# Antibody recognition of a helix-turn-helix regulator

The target was a helix-turn-helix transcriptional regulator from Pseudomonadota.

Target sequence: MFEQAGTTFTEFVLEQRLLQARKLLGDPRARTRKISDIAHSSGFSDLSYFNRAFRKRFGATPSELREA

Starting antibody Fv, numbered sequentially along each chain: VH: QVQLVQSGAEVKKTGSSVKVSCKASGYNFDELNKHWVRQAPGQALEWMGHFLPVFNHIKYNDKFKGRVTLTVDRSMSTAYMELSSLRSEDTAMYYCKTGNVDLDYWGQGTMVTVSS VL: DIVMTQSPDSLAVSLGERATINCKSSQSLFSSDEKANILTWYQQKPGQPPKLLIYWASTRQSGVPDRFSGSGSGTDFTLTISSLQAEDVAVYYCQNTLRSPYTFGQGTKVEIK

Computed backbone of the complex, before any changes:
Amino acid sequence: MFEQAGTTFTEFVLEQRLLQARKLLGDPRARTRKISDIAHSSGFSDLSYFNRAFRKRFGATPSELREA
Amino acid sequence: QVQLVQSGAEVKKTGSSVKVSCKASGYNFDELNKHWVRQAPGQALEWMGHFLPVFNHIKYNDKFKGRVTLTVDRSMSTAYMELSSLRSEDTAMYYCKTGNVDLDYWGQGTMVTVSS
Amino acid sequence: DIVMTQSPDSLAVSLGERATINCKSSQSLFSSDEKANILTWYQQKPGQPPKLLIYWASTRQSGVPDRFSGSGSGTDFTLTISSLQAEDVAVYYCQNTLRSPYTFGQGTKVEIK
């Protein structure tokens, strides 16, 4: 919960979903999972929204993070 | 509030190296992506590279070809940019900045002057 | 590398009049994964670091006055200041933020006529 940021409940849920997606992307065992599967497992139904929200929050798309 | 505080100005000779620090506070350090951007006097901005600490993901602008090294010290909440084999063309203001799309925080800049 | 070219290099505009800055990229900045153009605009005043104005080509950053707007797609983008104010005197940069290296345009200096 963000005390001073004026965060709504919806913003809190988005943050938790993005953190879950980040955790899955960083897991070596998930290296071959499709990004769409990671998004869905994290609670996202719209993949383009997921990719935009992820870049907005973390500075790179999931695909960019996988290009090594 | 996110705050990025950089190390002080440096005067260096050609052929030497410089290491600029960028201490972050007010946010989880691993969640702040660190981009490094420089600007020669009167010139355009130039992206040098980034470090995404959560993923240990580093990318460099190939223009610098191994002269740039980006590192972090998580215990000190500090990012570092080292530029080796300095040339007079490397005289510039060096900025660290957040790389998150809507987090617009910049360090105050570190002037590096390279002379023979 | 994606080359970013701004025009004009400098621009003098009377107070209250419209300023228009163009930015052209050598490759499309449209992301099919994000269904968006990943182009960023900055304002830089003397002695200061740049300040974010617009991201995703047209989304205004929080705290940026609504006289600033971004438009365009693909390879052609525009920053518009609808009614120039004295505090808008600065150099403006576009940046490819689609893929590394995240190259900048050469800058456009805006002055009061």

All structures and binding effects described here were computed, and none was measured in an experiment.

## The heavy chain at target Lys56 and Arg22

The first design changed heavy Asp102 to Arg in CDR-H3, where the aspartate lay against target Lys56 and formed a salt bridge with it. Predicted binding was greatly reduced from the start, and the edit was dropped. No reliable pose emerged, probably because an attraction between opposite charges had become a repulsion.

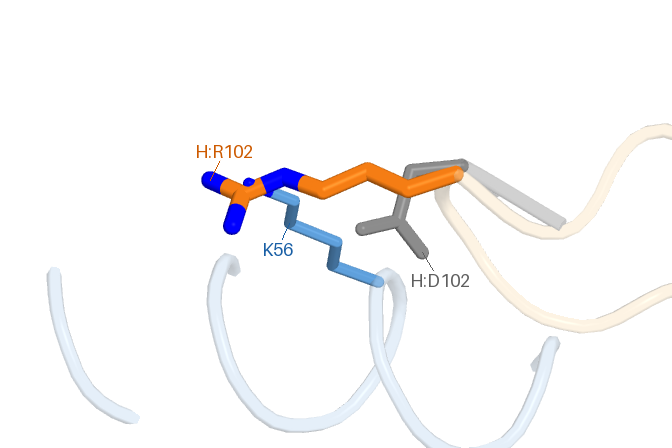
Heavy Asp102 to Arg, overlaid on the earlier pose near target Lys56, with the old side chain gray, the new one orange and target residues blue. Each close-up shows one of several predicted models, with close polar atoms joined by dashes; only those that persist from model to model count as bonds in the text.

Heavy Val54, a CDR-H2 residue resting on target Arg22, was changed to Gln. This design came out ahead in the prediction and became the running best. The glutamine hydrogen-bonded to Arg22 and reached target Phe58, suggesting that a longer, polar side chain suited the arginine's charged tip.

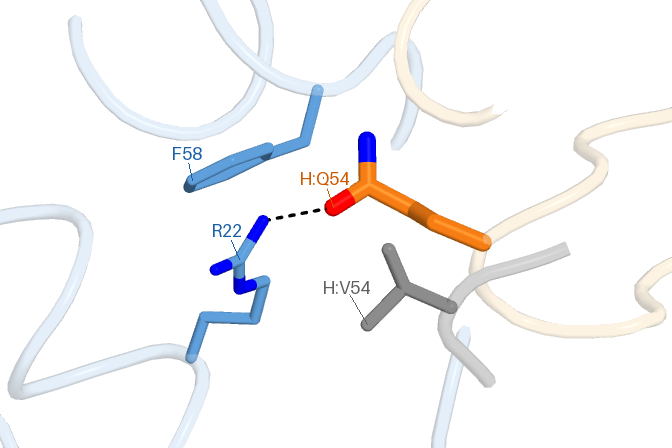
Heavy Val54 to Gln, with target Arg22 and Phe58.

## CDR-H3 and CDR-L1 along the target's 47–58 helix

The next design combined heavy Asp102 to Tyr, at the Lys56 salt bridge, with light Asp33 to Asn in CDR-L1. Light Asp33 had touched target Asn51 and shared a backbone hydrogen bond with it. The pair underperformed badly in silico and was discarded. Tyr102 still touched Lys56 without the salt bridge, Asn33 kept the Asn51 contacts, and light Trp56 gained contact with target Arg55. Removing two negative charges beside a basic helix was a plausible cause.

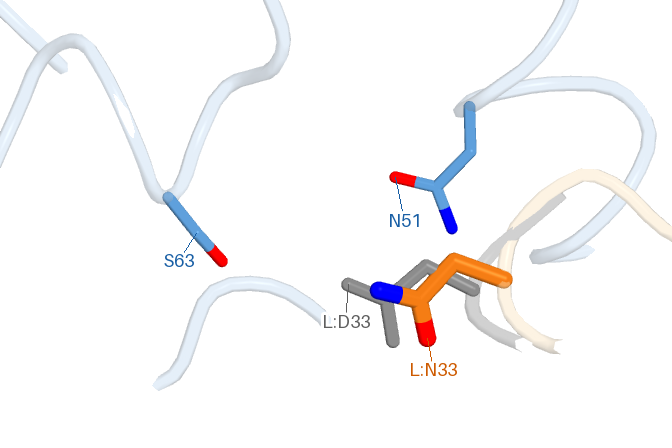
Light Asp33 to Asn, with target Asn51 and Ser63.

Light Asp33 to Tyr placed an aromatic ring at the same Asn51 contact. The design ranked far lower than the running best. Yet the tyrosine preserved both interactions, and light Leu98 gained a backbone hydrogen bond to target Arg55, so the contacts did not explain the loss.

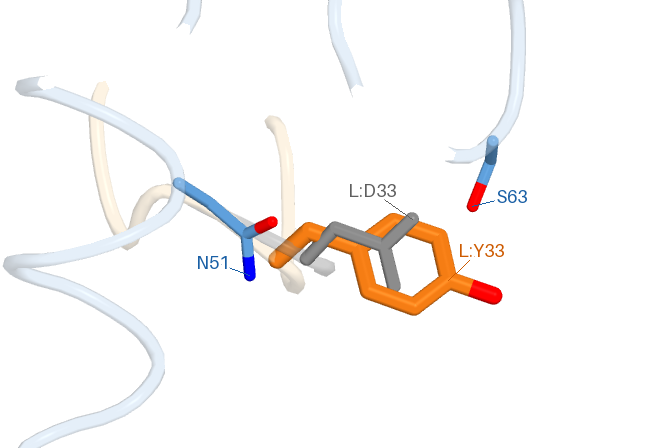
Light Asp33 to Tyr, with target Asn51 and Ser63.

Light Asp33 to Asn was then made alone, preserving the shape of the residue against Asn51. The predicted effect was strongly negative, and the complex could not be placed with confidence. Both replacements tried here were neutral, so the aspartate's charge probably mattered, perhaps through longer-range attraction to the basic helix.

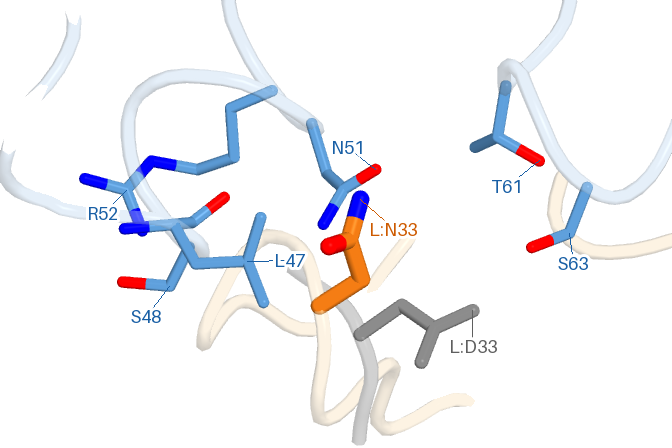
Light Asp33 to Asn, overlaid on the earlier pose, with target residues including Ser48, Asn51 and Arg52.

Heavy Val101 to Gly removed a CDR-H3 side chain that lay against target Arg55 and Lys56. The design came out far behind in the prediction, with no dependable pose. Valine likely covered the hydrocarbon stems of these basic residues, whereas glycine would have left a gap and loosened the loop.

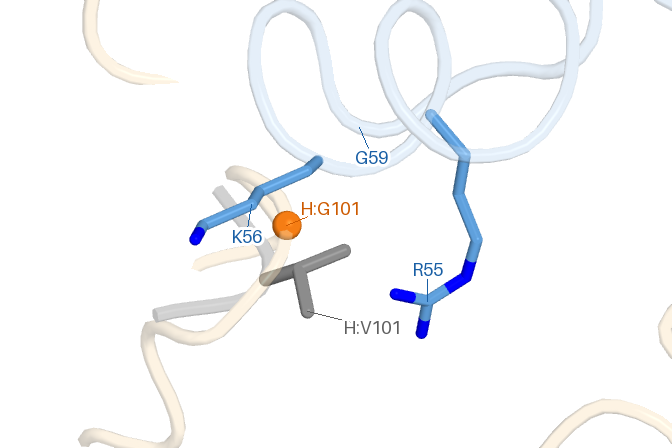
Heavy Val101 to Gly, with target Arg55, Lys56 and Gly59.

## Around target Leu65 and Arg52

Heavy His57 to Phe was paired with light Gln61 to Val. The histidine, in CDR-H2, touched target Leu65 and Ala68, while the glutamine, in CDR-L2, had no lasting target contact. Predicted binding was improved, and both edits joined the running best. Phe57 kept the same neighbors, Val61 stayed out of contact, and heavy Asn100 now met target Gly59. A nonpolar ring may have matched leucine and alanine better, though neither edit was tested alone.

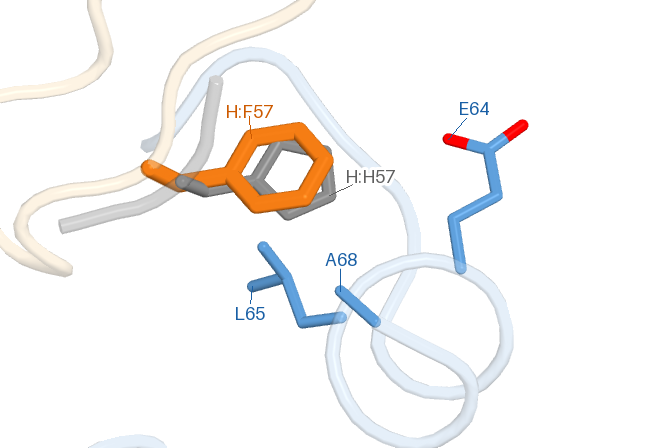
Heavy His57 to Phe, with target Glu64, Leu65 and Ala68.

Light Ala36 to Val enlarged a CDR-L1 residue that only grazed target Arg52. It came with light Ser100 to Ala, a CDR-L3 position without steady target contact. The design outperformed the running best in silico and replaced it. Val36 settled against Arg52, while Ala100 made no lasting contact. Elsewhere, heavy Leu52 reached target Gly59, heavy Phe57 reached Glu64, and light Tyr55 hydrogen-bonded to Lys56, although light Glu34 lost its packing against Arg55. Filling space beside Arg52 may have helped, but the credit belonged to the pair.

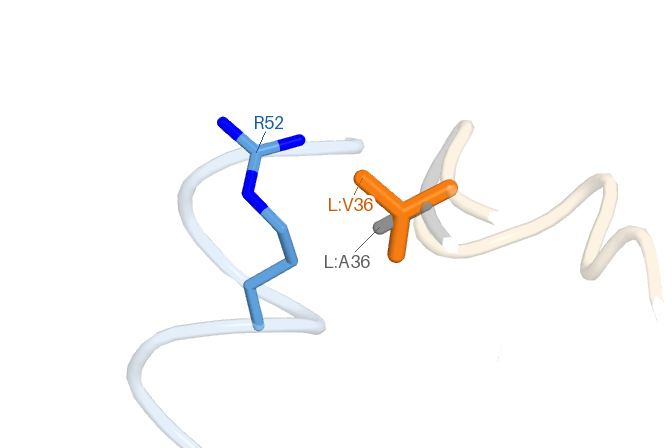
Light Ala36 to Val, with target Arg52.

## The surroundings of target Lys56 and Phe58

Heavy Asp102 to Arg was combined with light Tyr55 to Phe, a framework edit. Both old residues touched target Lys56, the aspartate through its salt bridge and the tyrosine through a hydrogen bond. The design ranked far lower and was set aside. Its pose was uncertain, and the charge reversal, already damaging alone, was probably a sufficient cause.

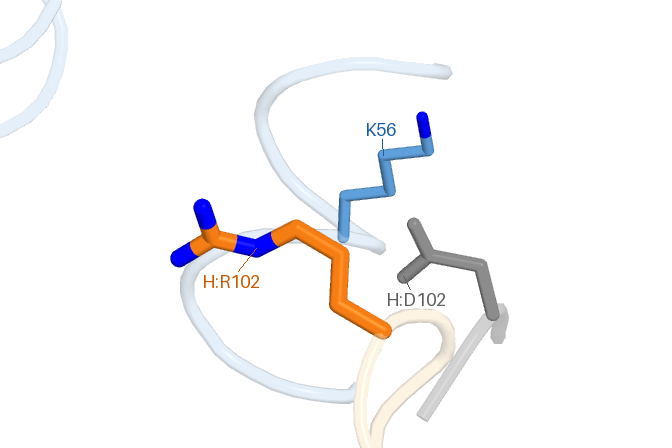
Heavy Asp102 to Arg, overlaid on the earlier pose, with target Lys56.

Heavy Phe55 to Tyr added a hydroxyl to a CDR-H2 ring nestled among target Arg22, Phe58 and Leu65. Alongside it, light Tyr55 to Ala removed the ring bonded to Lys56. The predicted effect was negative, and neither edit was kept. The new tyrosine hydrogen-bonded to Arg22 but left Phe58, and the alanine lost Lys56. Contacts also disappeared between heavy Leu52 and Gly59, heavy Phe57 and Leu65, and light Trp56 and Arg52. The added bond apparently could not offset the lost packing.

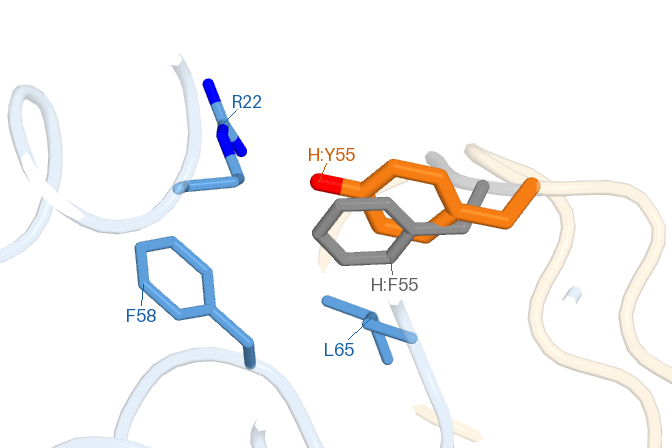
Heavy Phe55 to Tyr, with target Arg22, Phe58 and Leu65.

Heavy Lys34 to Ile altered a CDR-H1 residue with no steady hold on the target. The design ranked higher and became the running best. Isoleucine made no lasting contact either, but light Thr97 and Leu98 gained backbone hydrogen bonds to target Arg55, while light Tyr55 lost its hold on Lys56. The benefit was presumably indirect, from better loop support or less positive charge near a basic surface.

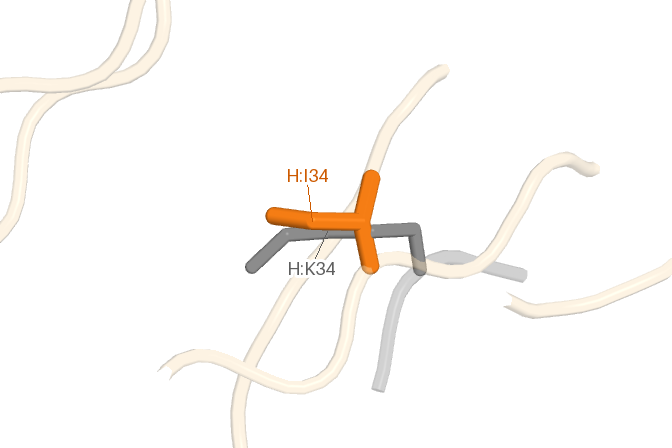
Heavy Lys34 to Ile, with no target residue close enough to be drawn.

Light Tyr55 to Phe was next tried alone, when the tyrosine merely brushed target Lys56. Predicted binding was essentially unchanged, and the tyrosine stayed. Phenylalanine made no steady contact, suggesting that the hydroxyl contributed little in this design.

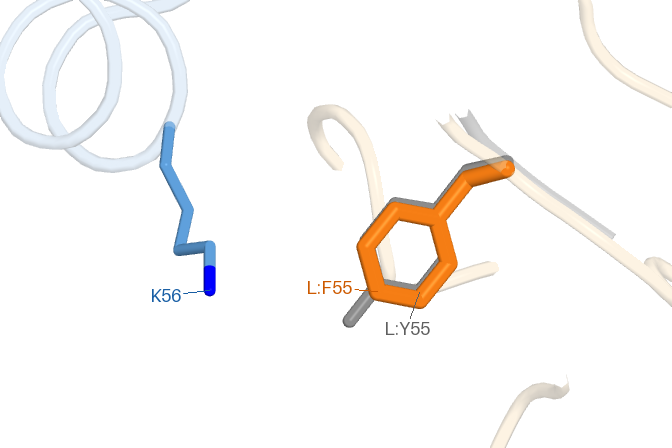
Light Tyr55 to Phe, with target Lys56.

Heavy Phe55 to His changed the ring among target Arg22, Phe58 and Leu65, while light Ile38 to Val shortened a CDR-L1 residue at the fringe of Arg55. The design came out about level in the prediction and was not adopted. Histidine kept Arg22 and Leu65 but lost Phe58, valine remained marginal, and heavy Phe57 gained target Ala60. These small shifts may have balanced out.

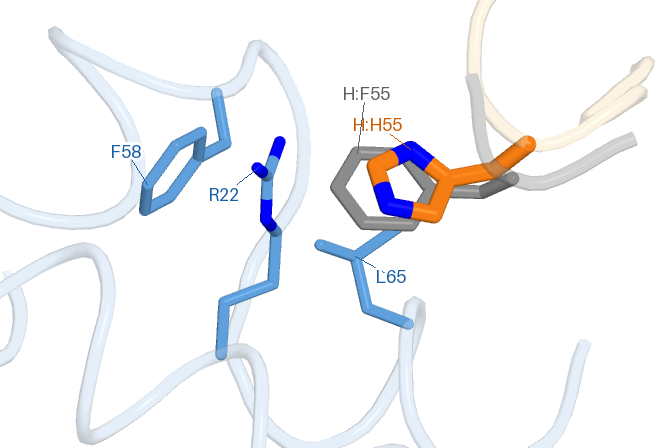
Heavy Phe55 to His, with target Arg22, Phe58 and Leu65.

## Target Arg55 and Arg57

Heavy Val101 to Phe enlarged the residue lying on target Arg55 and Lys56. With it, light Glu34 to Asp shortened a CDR-L1 residue that touched Asn51 and Arg52, shared a backbone hydrogen bond with Arg52 and formed a salt bridge with Arg55. Predicted binding fell sharply, so both edits were dropped. No trustworthy pose was found. The ring may have been too bulky, the acid too short to reach Arg55, or both.

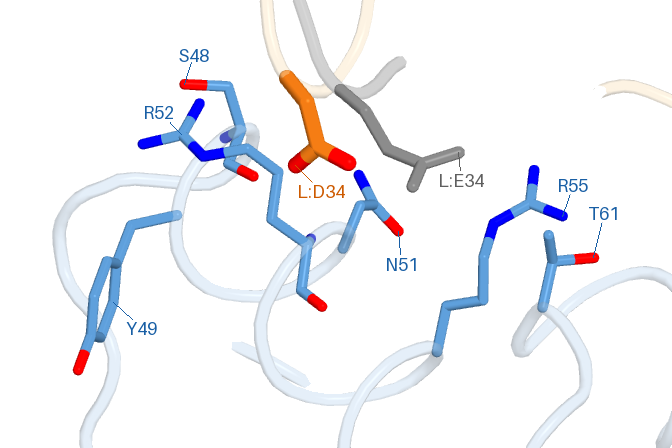
Light Glu34 to Asp, overlaid on the earlier pose, with target residues including Asn51, Arg52 and Arg55.

Heavy Tyr27 to Asp introduced an acid in CDR-H1, where the tyrosine only skimmed target Arg57. The predicted effect was neutral, and the running best stood. The aspartate formed no steady contact, suggesting that it was too peripheral for its charge to help.

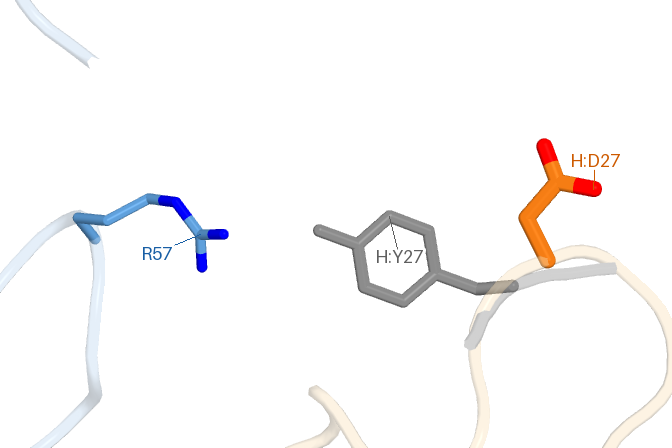
Heavy Tyr27 to Asp, with target Arg57.

Heavy Phe55 to Tyr, at the patch formed by target Arg22, Phe58 and Leu65, was combined with light Glu34 to Asp, at the Arg55 salt bridge. The design greatly underperformed in silico and was not kept. It had no convincing pose. Since an earlier design with this tyrosine had retained its pose and both designs with light Asp34 had not, the shorter acid was the likelier cause, though it was never isolated.

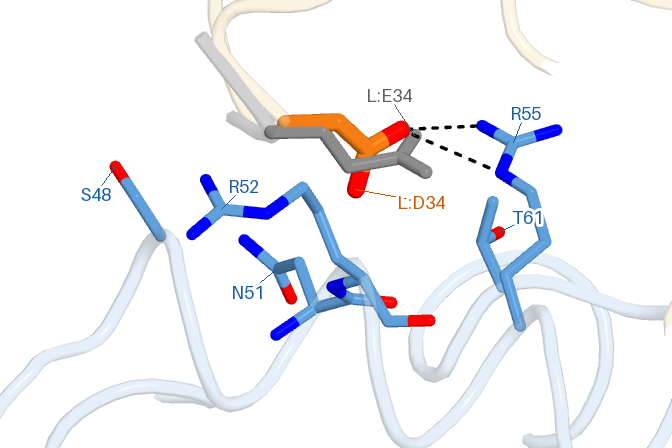
Light Glu34 to Asp, with target residues including Asn51, Arg52 and Arg55.

## The interface as a whole

The best design overall carried heavy Lys34 to Ile, Val54 to Gln and His57 to Phe, with light Ala36 to Val, Gln61 to Val and Ser100 to Ala. It ranked far higher than the start, with a confidently predicted interface, although heavy Gln54 no longer showed its earlier contacts.

Final sequence: VH: QVQLVQSGAEVKKTGSSVKVSCKASGYNFDELNIHWVRQAPGQALEWMGHFLPQFNFIKYNDKFKGRVTLTVDRSMSTAYMELSSLRSEDTAMYYCKTGNVDLDYWGQGTMVTVSS VL: DIVMTQSPDSLAVSLGERATINCKSSQSLFSSDEKVNILTWYQQKPGQPPKLLIYWASTRVSGVPDRFSGSGSGTDFTLTISSLQAEDVAVYYCQNTLRAPYTFGQGTKVEIK

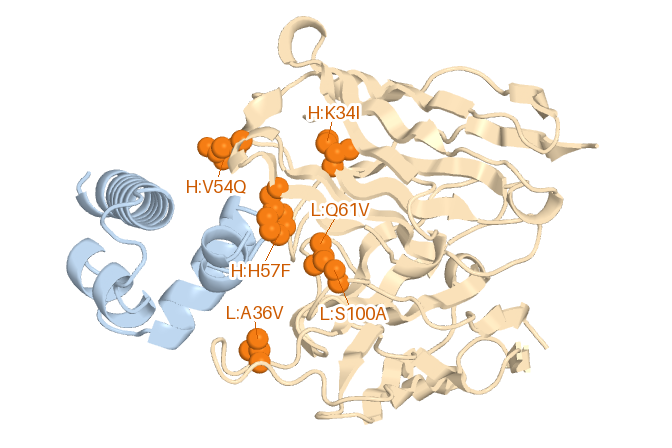
The whole final complex, with the target pale blue, the antibody pale orange and side chains differing from the start as orange spheres.

Above all, the predictions favored well-placed acids facing the target's basic helix: heavy Asp102 at Lys56, light Asp33 beside Asn51 and, less certainly, the full reach of light Glu34 to Arg55. Heavy Glu31, never edited, paired with Arg57. Backbone hydrogen bonds involving heavy Asn33 and Asn100 and light Thr97 and Leu98 secured target residues 55–59.

Around these, the predictions favored compact nonpolar packing, with heavy Val101 against Arg55 and Lys56 and, as part of a paired edit, light Val36 against Arg52. The target's Leu65 patch accommodated aromatic rings at heavy 55 and 57, and glutamine was preferred to valine at heavy 54, near Arg22. Isoleucine was favored over lysine at heavy 34 even without direct contact.

The changes to avoid, as predicted, were a positive charge opposite Lys56, a neutral residue at light 33, glycine at heavy 101 and probably a shorter acid at light 34.